# Reshaping an antibody interface with Gar1

The starting design was an antibody Fv of 223 residues, set against the H/ACA RNA-protein complex protein Gar1 from a Candidatus Lokiarchaeota archaeon. Residues are numbered sequentially along each chain.

Target: MNWYKLSLIHVGISNKDHSIFRAIKWNKSLEKIIKKPLFTQEYKKIGFIIDIFGPVDTPFISVKPTQTHELSPNNKYYVKGT

Starting design: VH: QVQLQQSGAELVRPGTSVKISCKASGYTFIYSNIGWVKQRPGHGLEWIGDIANILGDTNYNEKFKGKATLTADTSSSTAYMQLSSLTSEDSAVYFCATDVDDHNYWGQGTTLTVSS VL: DIQMTQSSSSFSVSLGDRTTITCKASEDLMQELAWFQQKPGNAPRLLISGYSNLQTGVPSRFSGSGSGKDYTLSITSLQTEDVATYYCQQESPEGVTFGGGTKLEIK

Predicted structure:
Amino acid sequence: MNWYKLSLIHVGISNKDHSIFRAIKWNKSLEKIIKKPLFTQEYKKIGFIIDIFGPVDTPFISVKPTQTHELSPNNKYYVKGT
Amino acid sequence: QVQLQQSGAELVRPGTSVKISCKASGYTFIYSNIGWVKQRPGHGLEWIGDIANILGDTNYNEKFKGKATLTADTSSSTAYMQLSSLTSEDSAVYFCATDVDDHNYWGQGTTLTVSS
Amino acid sequence: DIQMTQSSSSFSVSLGDRTTITCKASEDLMQELAWFQQKPGNAPRLLISGYSNLQTGVPSRFSGSGSGKDYTLSITSLQTEDVATYYCQQESPEGVTFGGGTKLEIK
Repeated sequence: MNWYKLSLIHVGISNKDHSIFRAIKWNKSLEKIIKKPLFTQEYKKIGFIIDIFGPVDTPFISVKPTQTHELSPNNKYYVKGT
Repeated sequence: QVQLQQSGAELVRPGTSVKISCKASGYTFIYSNIGWVKQRPGHGLEWIGDIANILGDTNYNEKFKGKATLTADTSSSTAYMQLSSLTSEDSAVYFCATDVDDHNYWGQGTTLTVSS
Repeated sequence: DIQMTQSSSSFSVSLGDRTTITCKASEDLMQELAWFQQKPGNAPRLLISGYSNLQTGVPSRFSGSGSGKDYTLSITSLQTEDVATYYCQQESPEGVTFGGGTKLEIK
């Protein structure tokens, strides 16, 4: 009840080694996720959400990794909290 | 001040459908997830699924896929659970629940009786 | 799927005694475990979140401990209003699982 699934596609890695995602389903109220940790379905914290930018309806999300992780195309991504 | 008010008890025949409501008040509805829980004697508490009210995204327990359908109406701050193709196994008390600002709230429960 | 096991289905306990209820998970919960109390005819009530965080309005005679896969709920100085069924719960990104419940009864 306290996990929210983000509809994300991994699109690449930035010059600063951040993981860049595209949100394919979005509401502006979700911008409150900035600074929250991003998790996979397996409880793995892959990093912190540091920036949300680009198109209003389908923004890019920048994640600063906490550890080196290989990102599987089958991963699902979550934040914890309302 | 936060409240979840569920619809009243239902007595229905097998093979029909029922829709249970959960009306939220005292907080901003779109910032919460509404979870649904089944309680049947001898089976404890079973999570059915939840709905994220901000975009209407659902997450279901595999056991309840095809049985339960979760929706939300943001204009009335009300979440719904529809149960289809009812059998005696669906006779239970059903709860809605949410978390708001680190506090946990439950509806009062809705008793469903499926009788032949 | 994470399984939650409460090994005792019921206890008979005297007023004023201390009791503990255990919960074992099939996987490490990263201390994301909750305890609920339920009395007949009522909805469950959250007592403890994050394995040890006592909720507002819950008496201090309740406490939680544990780590990894093994968690306990402790009740000191048992009162009549503590007669209830107690459930542990895990909440992961993919879903929620409850333990089978432990019913406390008065001798």

VH CDR-H2 lay against the target's Tyr4 and the stretch from Lys25 to Leu30. VL CDR-L3 met the target's Trp3, Tyr43 and Tyr78, with VL glutamates reaching Lys76 and Lys80 of Gar1. Both chains converged on the target's N-terminal Met1.

All structures and binding outcomes here came from computation, not from experiment. Each trial altered the incumbent, the best design so far, and was compared with it.

## Trial 1: VL Glu32Thr

VL Glu32, in CDR-L1, formed a salt bridge with the target's Lys80. With threonine there, the Fv was predicted to bind more weakly. Thr32 touched the target's Tyr43, but a short, uncharged side chain could not replace the salt bridge, which probably explained the loss. The incumbent stayed.

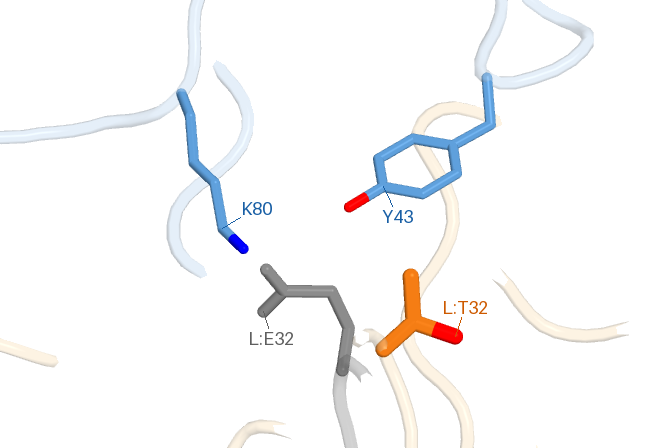
VL Glu32Thr beside target Tyr43 and Lys80, with the old side chain gray, the new one orange and target residues blue. In every panel, a dashed line is a polar contact in that particular model; the text follows the consensus of the predictions, so the two can differ.

## Trial 2: VH Leu55Tyr

VH Leu55, in CDR-H2, rested against the target's Lys25, Trp26 and Asn27, and its backbone hydrogen-bonded to Lys25. Tyrosine was predicted to be strongly deleterious and was discarded. No reliable pose emerged, so poor accommodation of the larger ring was only a guess.

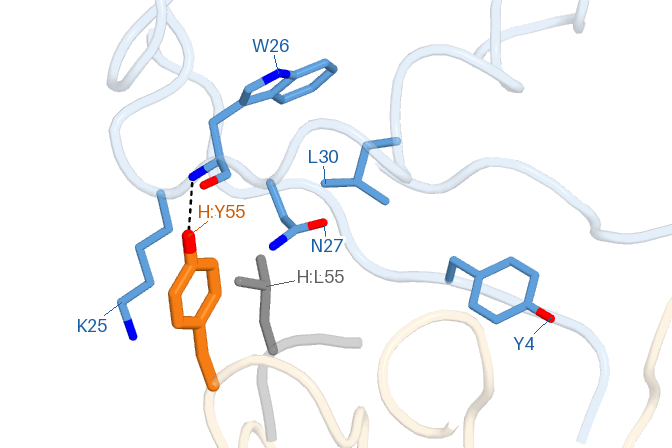
VH Leu55Tyr with target Lys25, Trp26 and Asn27.

## Trial 3: VL Pro93Phe

VL Pro93, in CDR-L3, nestled among the target's Trp3, Gln41, Tyr43 and Tyr78. The phenylalanine variant was predicted to bind more weakly and was dropped. Its placement was uncertain. Proline both stiffens a loop and fits compactly against aromatic rings, and either property may have been missed.

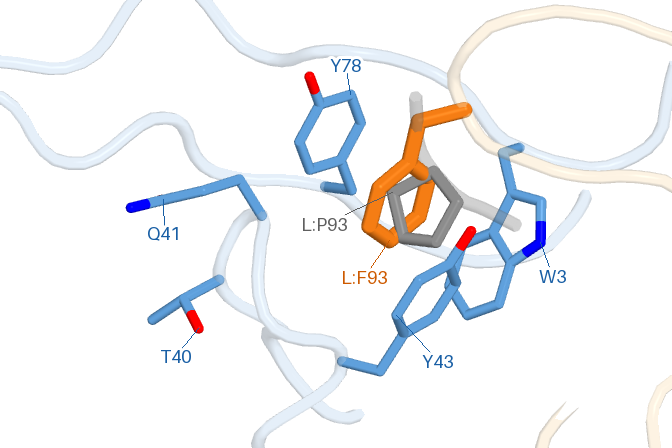
VL Pro93Phe among target Trp3, Gln41, Tyr43 and Tyr78.

## Trial 4: VH Asn33Phe

VH Asn33, in CDR-H1, touched the target's Met1 and hydrogen-bonded to the backbone of Met1 and Trp3. Predicted binding became far weaker with phenylalanine, so asparagine stayed. The complex could not be modelled with confidence, but a ring without hydrogen-bonding groups would be a poor partner for exposed backbone.

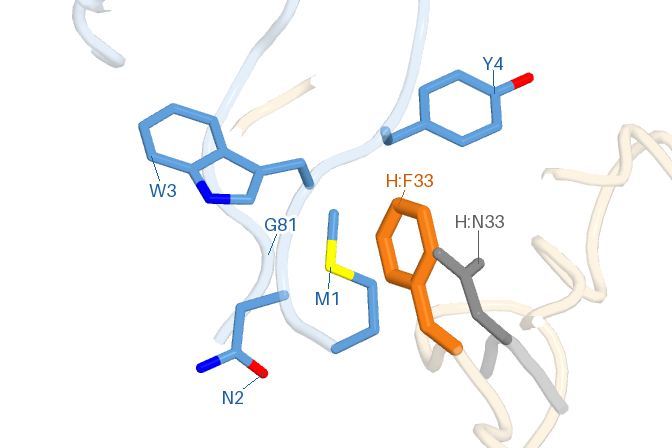
VH Asn33Phe near target Met1, Asn2, Trp3 and Tyr4.

## Trial 5: VH Tyr31Leu and VL Ser92Leu

VH Tyr31, in CDR-H1, leaned on the target's Ser29, while VL Ser92, in CDR-L3, touched the target's Tyr43. Together the substitutions were predicted to be beneficial, and the pair became the incumbent.

VH Leu31 contacted the target's Ser29 and Lys32 and made a backbone hydrogen bond to Tyr4. VL Leu92 stayed against Tyr43 of Gar1, which gained a hydrogen bond from VL Glu32. Better nonpolar packing was plausible, though this trial could not divide the credit.

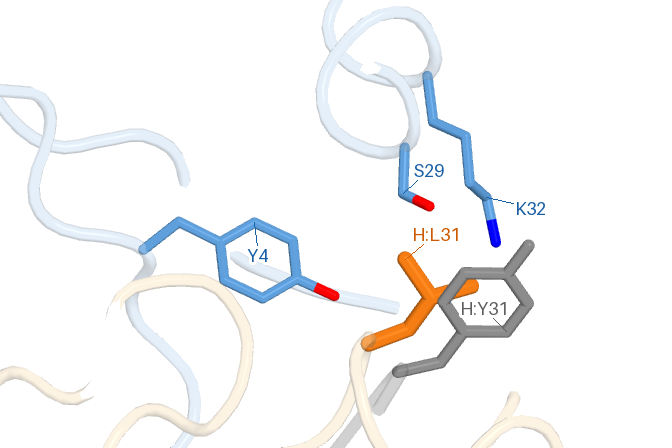
VH Tyr31Leu with target Tyr4, Ser29 and Lys32.

## Trial 6: VH Ser32Tyr

VH Ser32, in CDR-H1, only grazed the target's Tyr4. The tyrosine variant was predicted to bind more tightly and took over as incumbent.

Tyr32 itself merely brushed the target's Thr82, so its own contacts did not explain the gain. Nearby, VH Asp50 acquired a hydrogen bond to the backbone of target Met1, and VH Leu55 regained contact with target Asn27. The ring may have helped indirectly, by settling the loops.

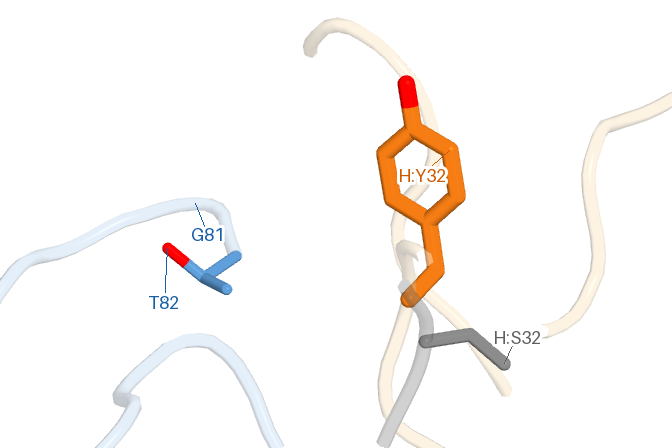
VH Ser32Tyr near target Gly81 and Thr82.

## Trial 7: VL Leu92Ser

VL Leu92 lay against the target's Tyr43. Restoring serine was predicted to be deleterious, so leucine remained. Ser92 still touched Tyr43, but VL Glu94 lost its salt bridge to target Lys76. This reversal isolated a contribution from leucine, probably its larger nonpolar surface against the ring.

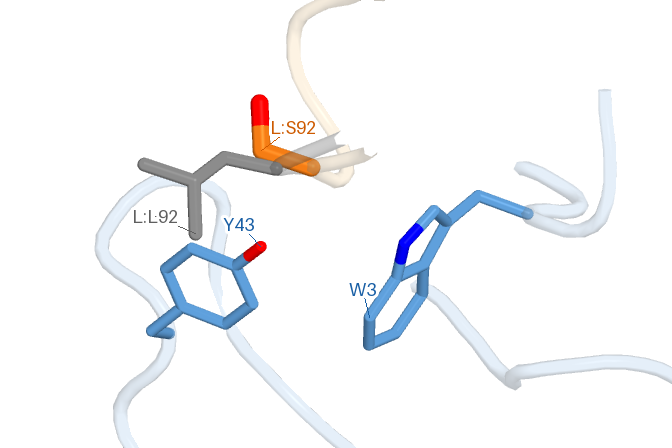
VL Leu92Ser beside target Trp3 and Tyr43.

## Trial 8: VH Leu55Tyr

In the current incumbent, VH Leu55 still contacted the target's Lys25, Trp26 and Asn27. Tyrosine was predicted to weaken binding and was not kept.

This time it could be placed, keeping those neighbors, adding target Leu30 and hydrogen-bonding to the backbone of Trp26 and Asn27. Across the interface, however, VL Glu91 lost its bonds to target Met1 and Asn2. The ring may have gained local contacts by shifting the whole Fv.

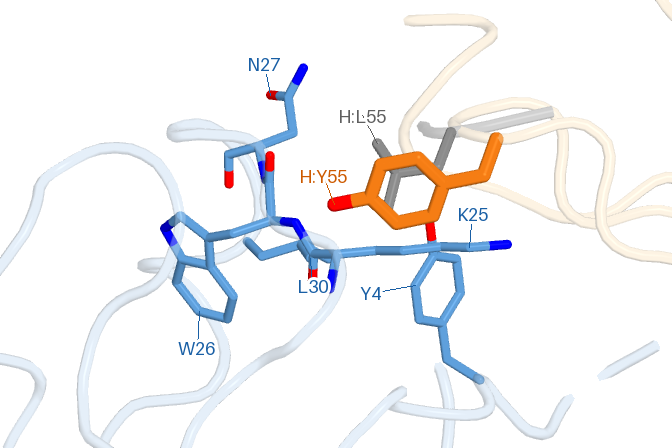
VH Leu55Tyr with target Lys25, Trp26, Asn27 and Leu30.

## Trial 9: VL Pro93Gly and VL Glu94Pro

VL Pro93 sat among the target's Trp3, Tyr43 and Tyr78, while VL Glu94 touched Gln41 and formed a salt bridge with Lys76. The double variant was predicted to bind far more weakly and was abandoned. It gave no trustworthy pose. Lost packing, lost charge and an altered loop shape were all possible causes, and the trial did not separate them.

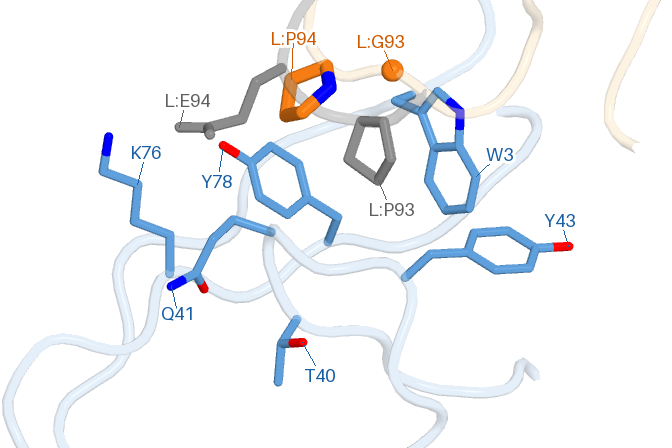
VL Pro93Gly and Glu94Pro, laid onto the earlier design's pose, near target Trp3, Tyr43, Lys76 and Tyr78.

## Trial 10: VH Ile54Phe

VH Ile54, in CDR-H2, fitted among the target's Tyr4, Asn27, Ser29 and Leu30. Weaker binding was predicted for phenylalanine, and the incumbent stood.

Phe54 lay instead against the target's Lys25, Trp26 and Asn27, while VH Leu55 lost contact with Trp26 and Asn27. The ring seemed too large for isoleucine's niche and apparently displaced its neighbor.

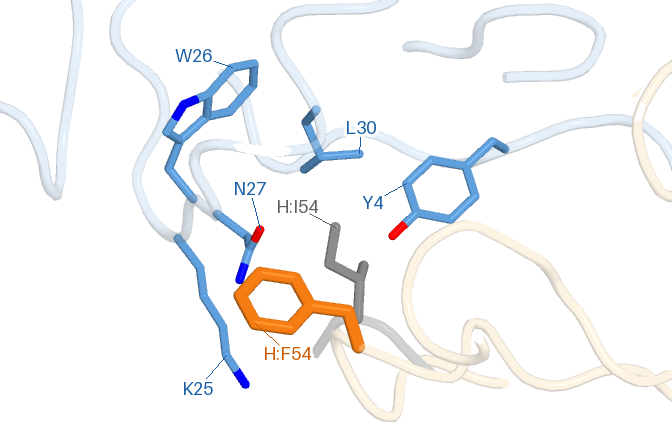
VH Ile54Phe, with the old binder laid onto the new pose, near target Tyr4, Lys25, Trp26 and Asn27.

## Trial 11: VH Ile54Val

The same VH Ile54, touching the target's Tyr4, Asn27, Ser29 and Leu30, was shortened to valine. The substitution was predicted to be neutral and was not adopted. Val54 kept these contacts except Ser29, suggesting that a smaller branched side chain could do much the same job.

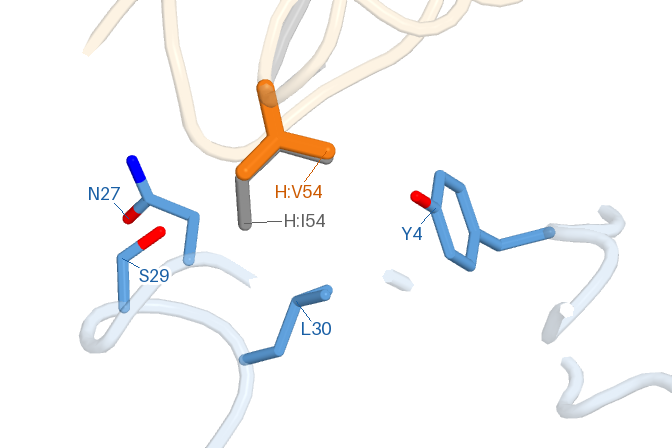
VH Ile54Val among target Tyr4, Asn27, Ser29 and Leu30.

## Trial 12: VL Glu91Asp and VL Val96Phe

In CDR-L3, VL Glu91 hydrogen-bonded to the backbone of target Met1 and Asn2, and through its own backbone to Trp3. VL Val96 scarcely reached Met1. The pair was predicted to be strongly deleterious and was set aside.

Asp91 kept the bonds to Met1 and Trp3 but lost Asn2, while Phe96 pressed against Met1 and Trp3. VH Asn33 and Asp50 both lost their bonds to the target's Met1 backbone. Shorter reach, added bulk or both may have disturbed this polar network.

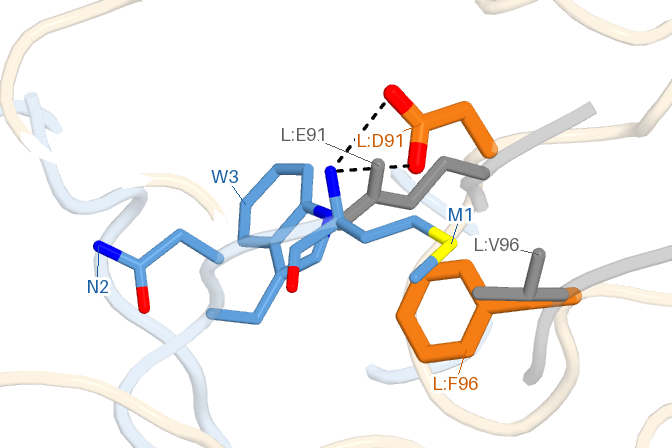
VL Glu91Asp and Val96Phe around target Met1, Asn2 and Trp3.

## Trial 13: VH Ala52Met

VH Ala52, in CDR-H2, touched the target's Tyr4. With methionine, the Fv was predicted to bind more tightly, and this variant became the incumbent.

Met52 also met Tyr4, and its long, flexible side chain probably covered the ring better. VH Leu31 now reached target Ile33 and VH Leu55 reached target Leu30, although VH Asp50 and VL Glu91 gave up hydrogen bonds to target Met1.

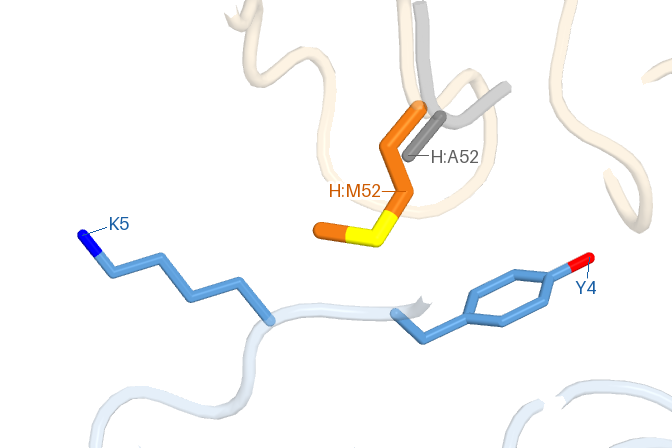
VH Ala52Met beside target Tyr4 and Lys5.

## Trial 14: VH Ile54Val and VL Glu94Arg

VH Ile54 retained its niche and now had a backbone hydrogen bond to target Asn27. VL Glu94 touched the target's Gln41, paired with Lys76 and hydrogen-bonded to Tyr78. The combination was predicted to be deleterious and was not carried forward.

Val54 touched only target Asn27, while Arg94 traded Lys76 and Tyr78 for a salt bridge with target Glu42. Valine's earlier neutrality cast suspicion on the charge reversal, but valine made fewer contacts here and could have shared the blame.

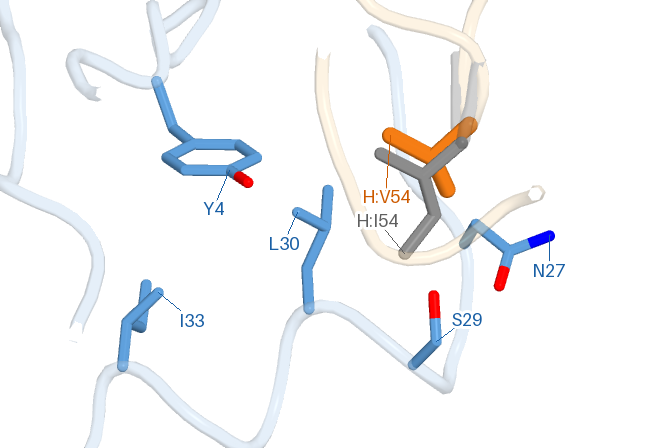
VH Ile54Val with target Tyr4, Asn27, Ser29 and Leu30.

## Trial 15: VH Ile54Phe

Phenylalanine replaced VH Ile54 in the Met52 incumbent, where isoleucine contacted the target's Tyr4, Asn27, Ser29 and Leu30. The variant was predicted to bind much more weakly, and isoleucine stayed.

The ring again moved over to the target's Lys25, Trp26 and Asn27. VH Leu31 lost its hold on target Tyr4 and Ile33, consistent with excess bulk disturbing the neighboring loop.

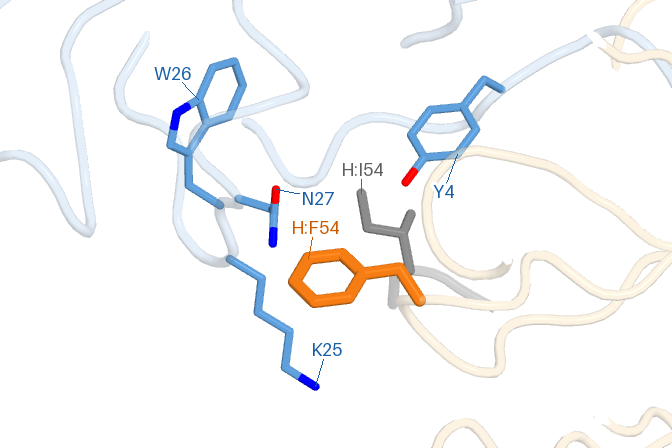
VH Ile54Phe, with the old binder laid onto the new pose, beside target Tyr4, Lys25, Trp26 and Asn27.

## Trial 16: VH Gly35Phe

VH Gly35, at the end of CDR-H1, made only glancing contact with target Met1. Phenylalanine left predicted binding about the same, so glycine remained.

Phe35 just skimmed the target's Met1 and Asn2. VH Asp99 gained a hydrogen bond to the Met1 backbone as VH Asn33 lost its own, and such exchanges may have cancelled out.

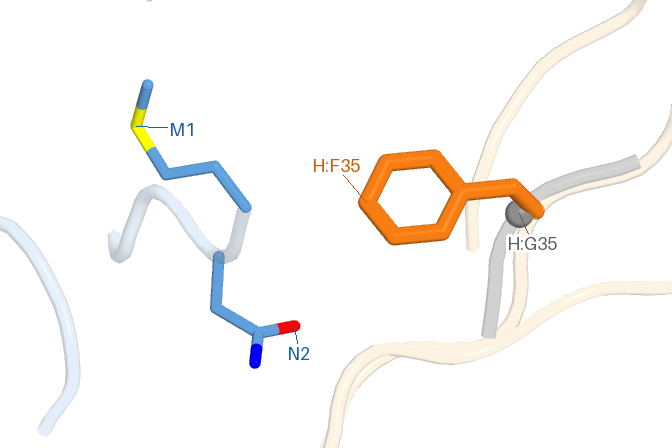
VH Gly35Phe near target Met1 and Asn2.

## Trial 17: VL Glu94Tyr

VL Glu94 lay against the target's Gln41 and Tyr78, with a salt bridge to Lys76 and a hydrogen bond to Tyr78. Tyrosine was predicted to be strongly deleterious and was rejected.

Tyr94 hardly reached the target's Gln41 and Glu42, and both polar links were gone. Like the earlier variants with proline or arginine here, it lacked the carboxylate that this site appeared to favor.

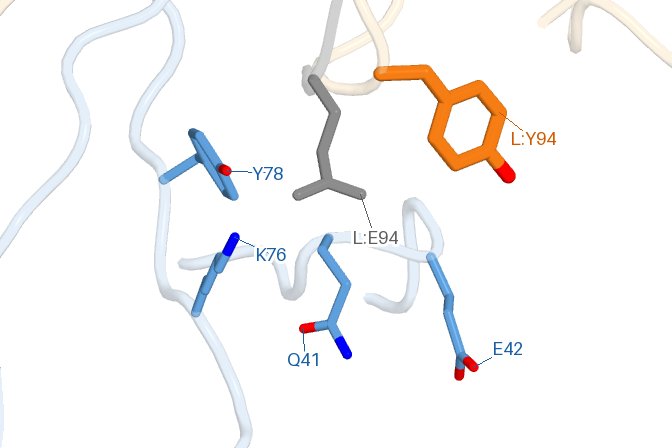
VL Glu94Tyr with target Gln41, Glu42, Lys76 and Tyr78.

## The resulting design

The overall best came from trial 13 and carried VH Tyr31Leu, Ser32Tyr and Ala52Met with VL Ser92Leu. Its interface was modelled with confidence, and it was predicted to bind far more tightly than the starting design.

Final design: VH: QVQLQQSGAELVRPGTSVKISCKASGYTFILYNIGWVKQRPGHGLEWIGDIMNILGDTNYNEKFKGKATLTADTSSSTAYMQLSSLTSEDSAVYFCATDVDDHNYWGQGTTLTVSS VL: DIQMTQSSSSFSVSLGDRTTITCKASEDLMQELAWFQQKPGNAPRLLISGYSNLQTGVPSRFSGSGSGKDYTLSITSLQTEDVATYYCQQELPEGVTFGGGTKLEIK

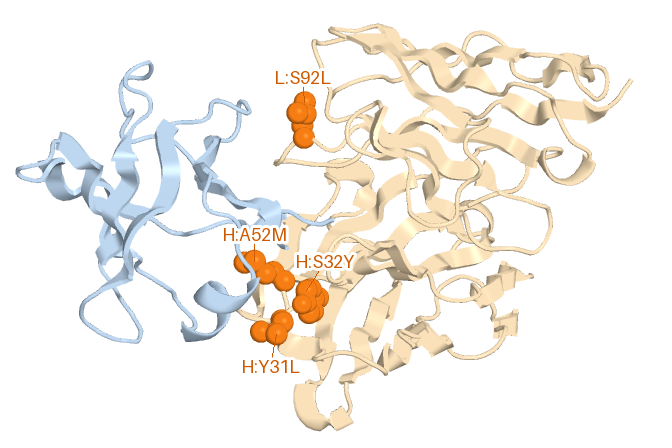
The whole final complex, with the target pale blue, the binder pale orange and side chains that differ from the start as orange spheres.

## What Gar1 asked of a binder

The predictions favored aliphatic side chains against the target's aromatic and nonpolar surfaces: VH Met52 on Tyr4, VH Ile54 and Leu55 around Leu30, VL Leu92 on Tyr43, and VL Pro93 among Trp3, Tyr43 and Tyr78. VH Leu31 reached target Ile33, though its contribution was never isolated. VH Tyr32 was favored despite little direct contact.

They also favored polar partners for the target's N-terminal backbone, supplied by VH Asn33 and VL Glu91, and acids facing its lysines: VL Glu32 for Lys80 and VL Glu94 for Lys76. VH Asp57 paired similarly with target Lys25 but was untested.

The predictions argued against removing those VL charges, and against aromatic rings at VH 33, 54 and 55 or VL 93 and 94. Added bulk appeared useful only where it preserved the surrounding fit.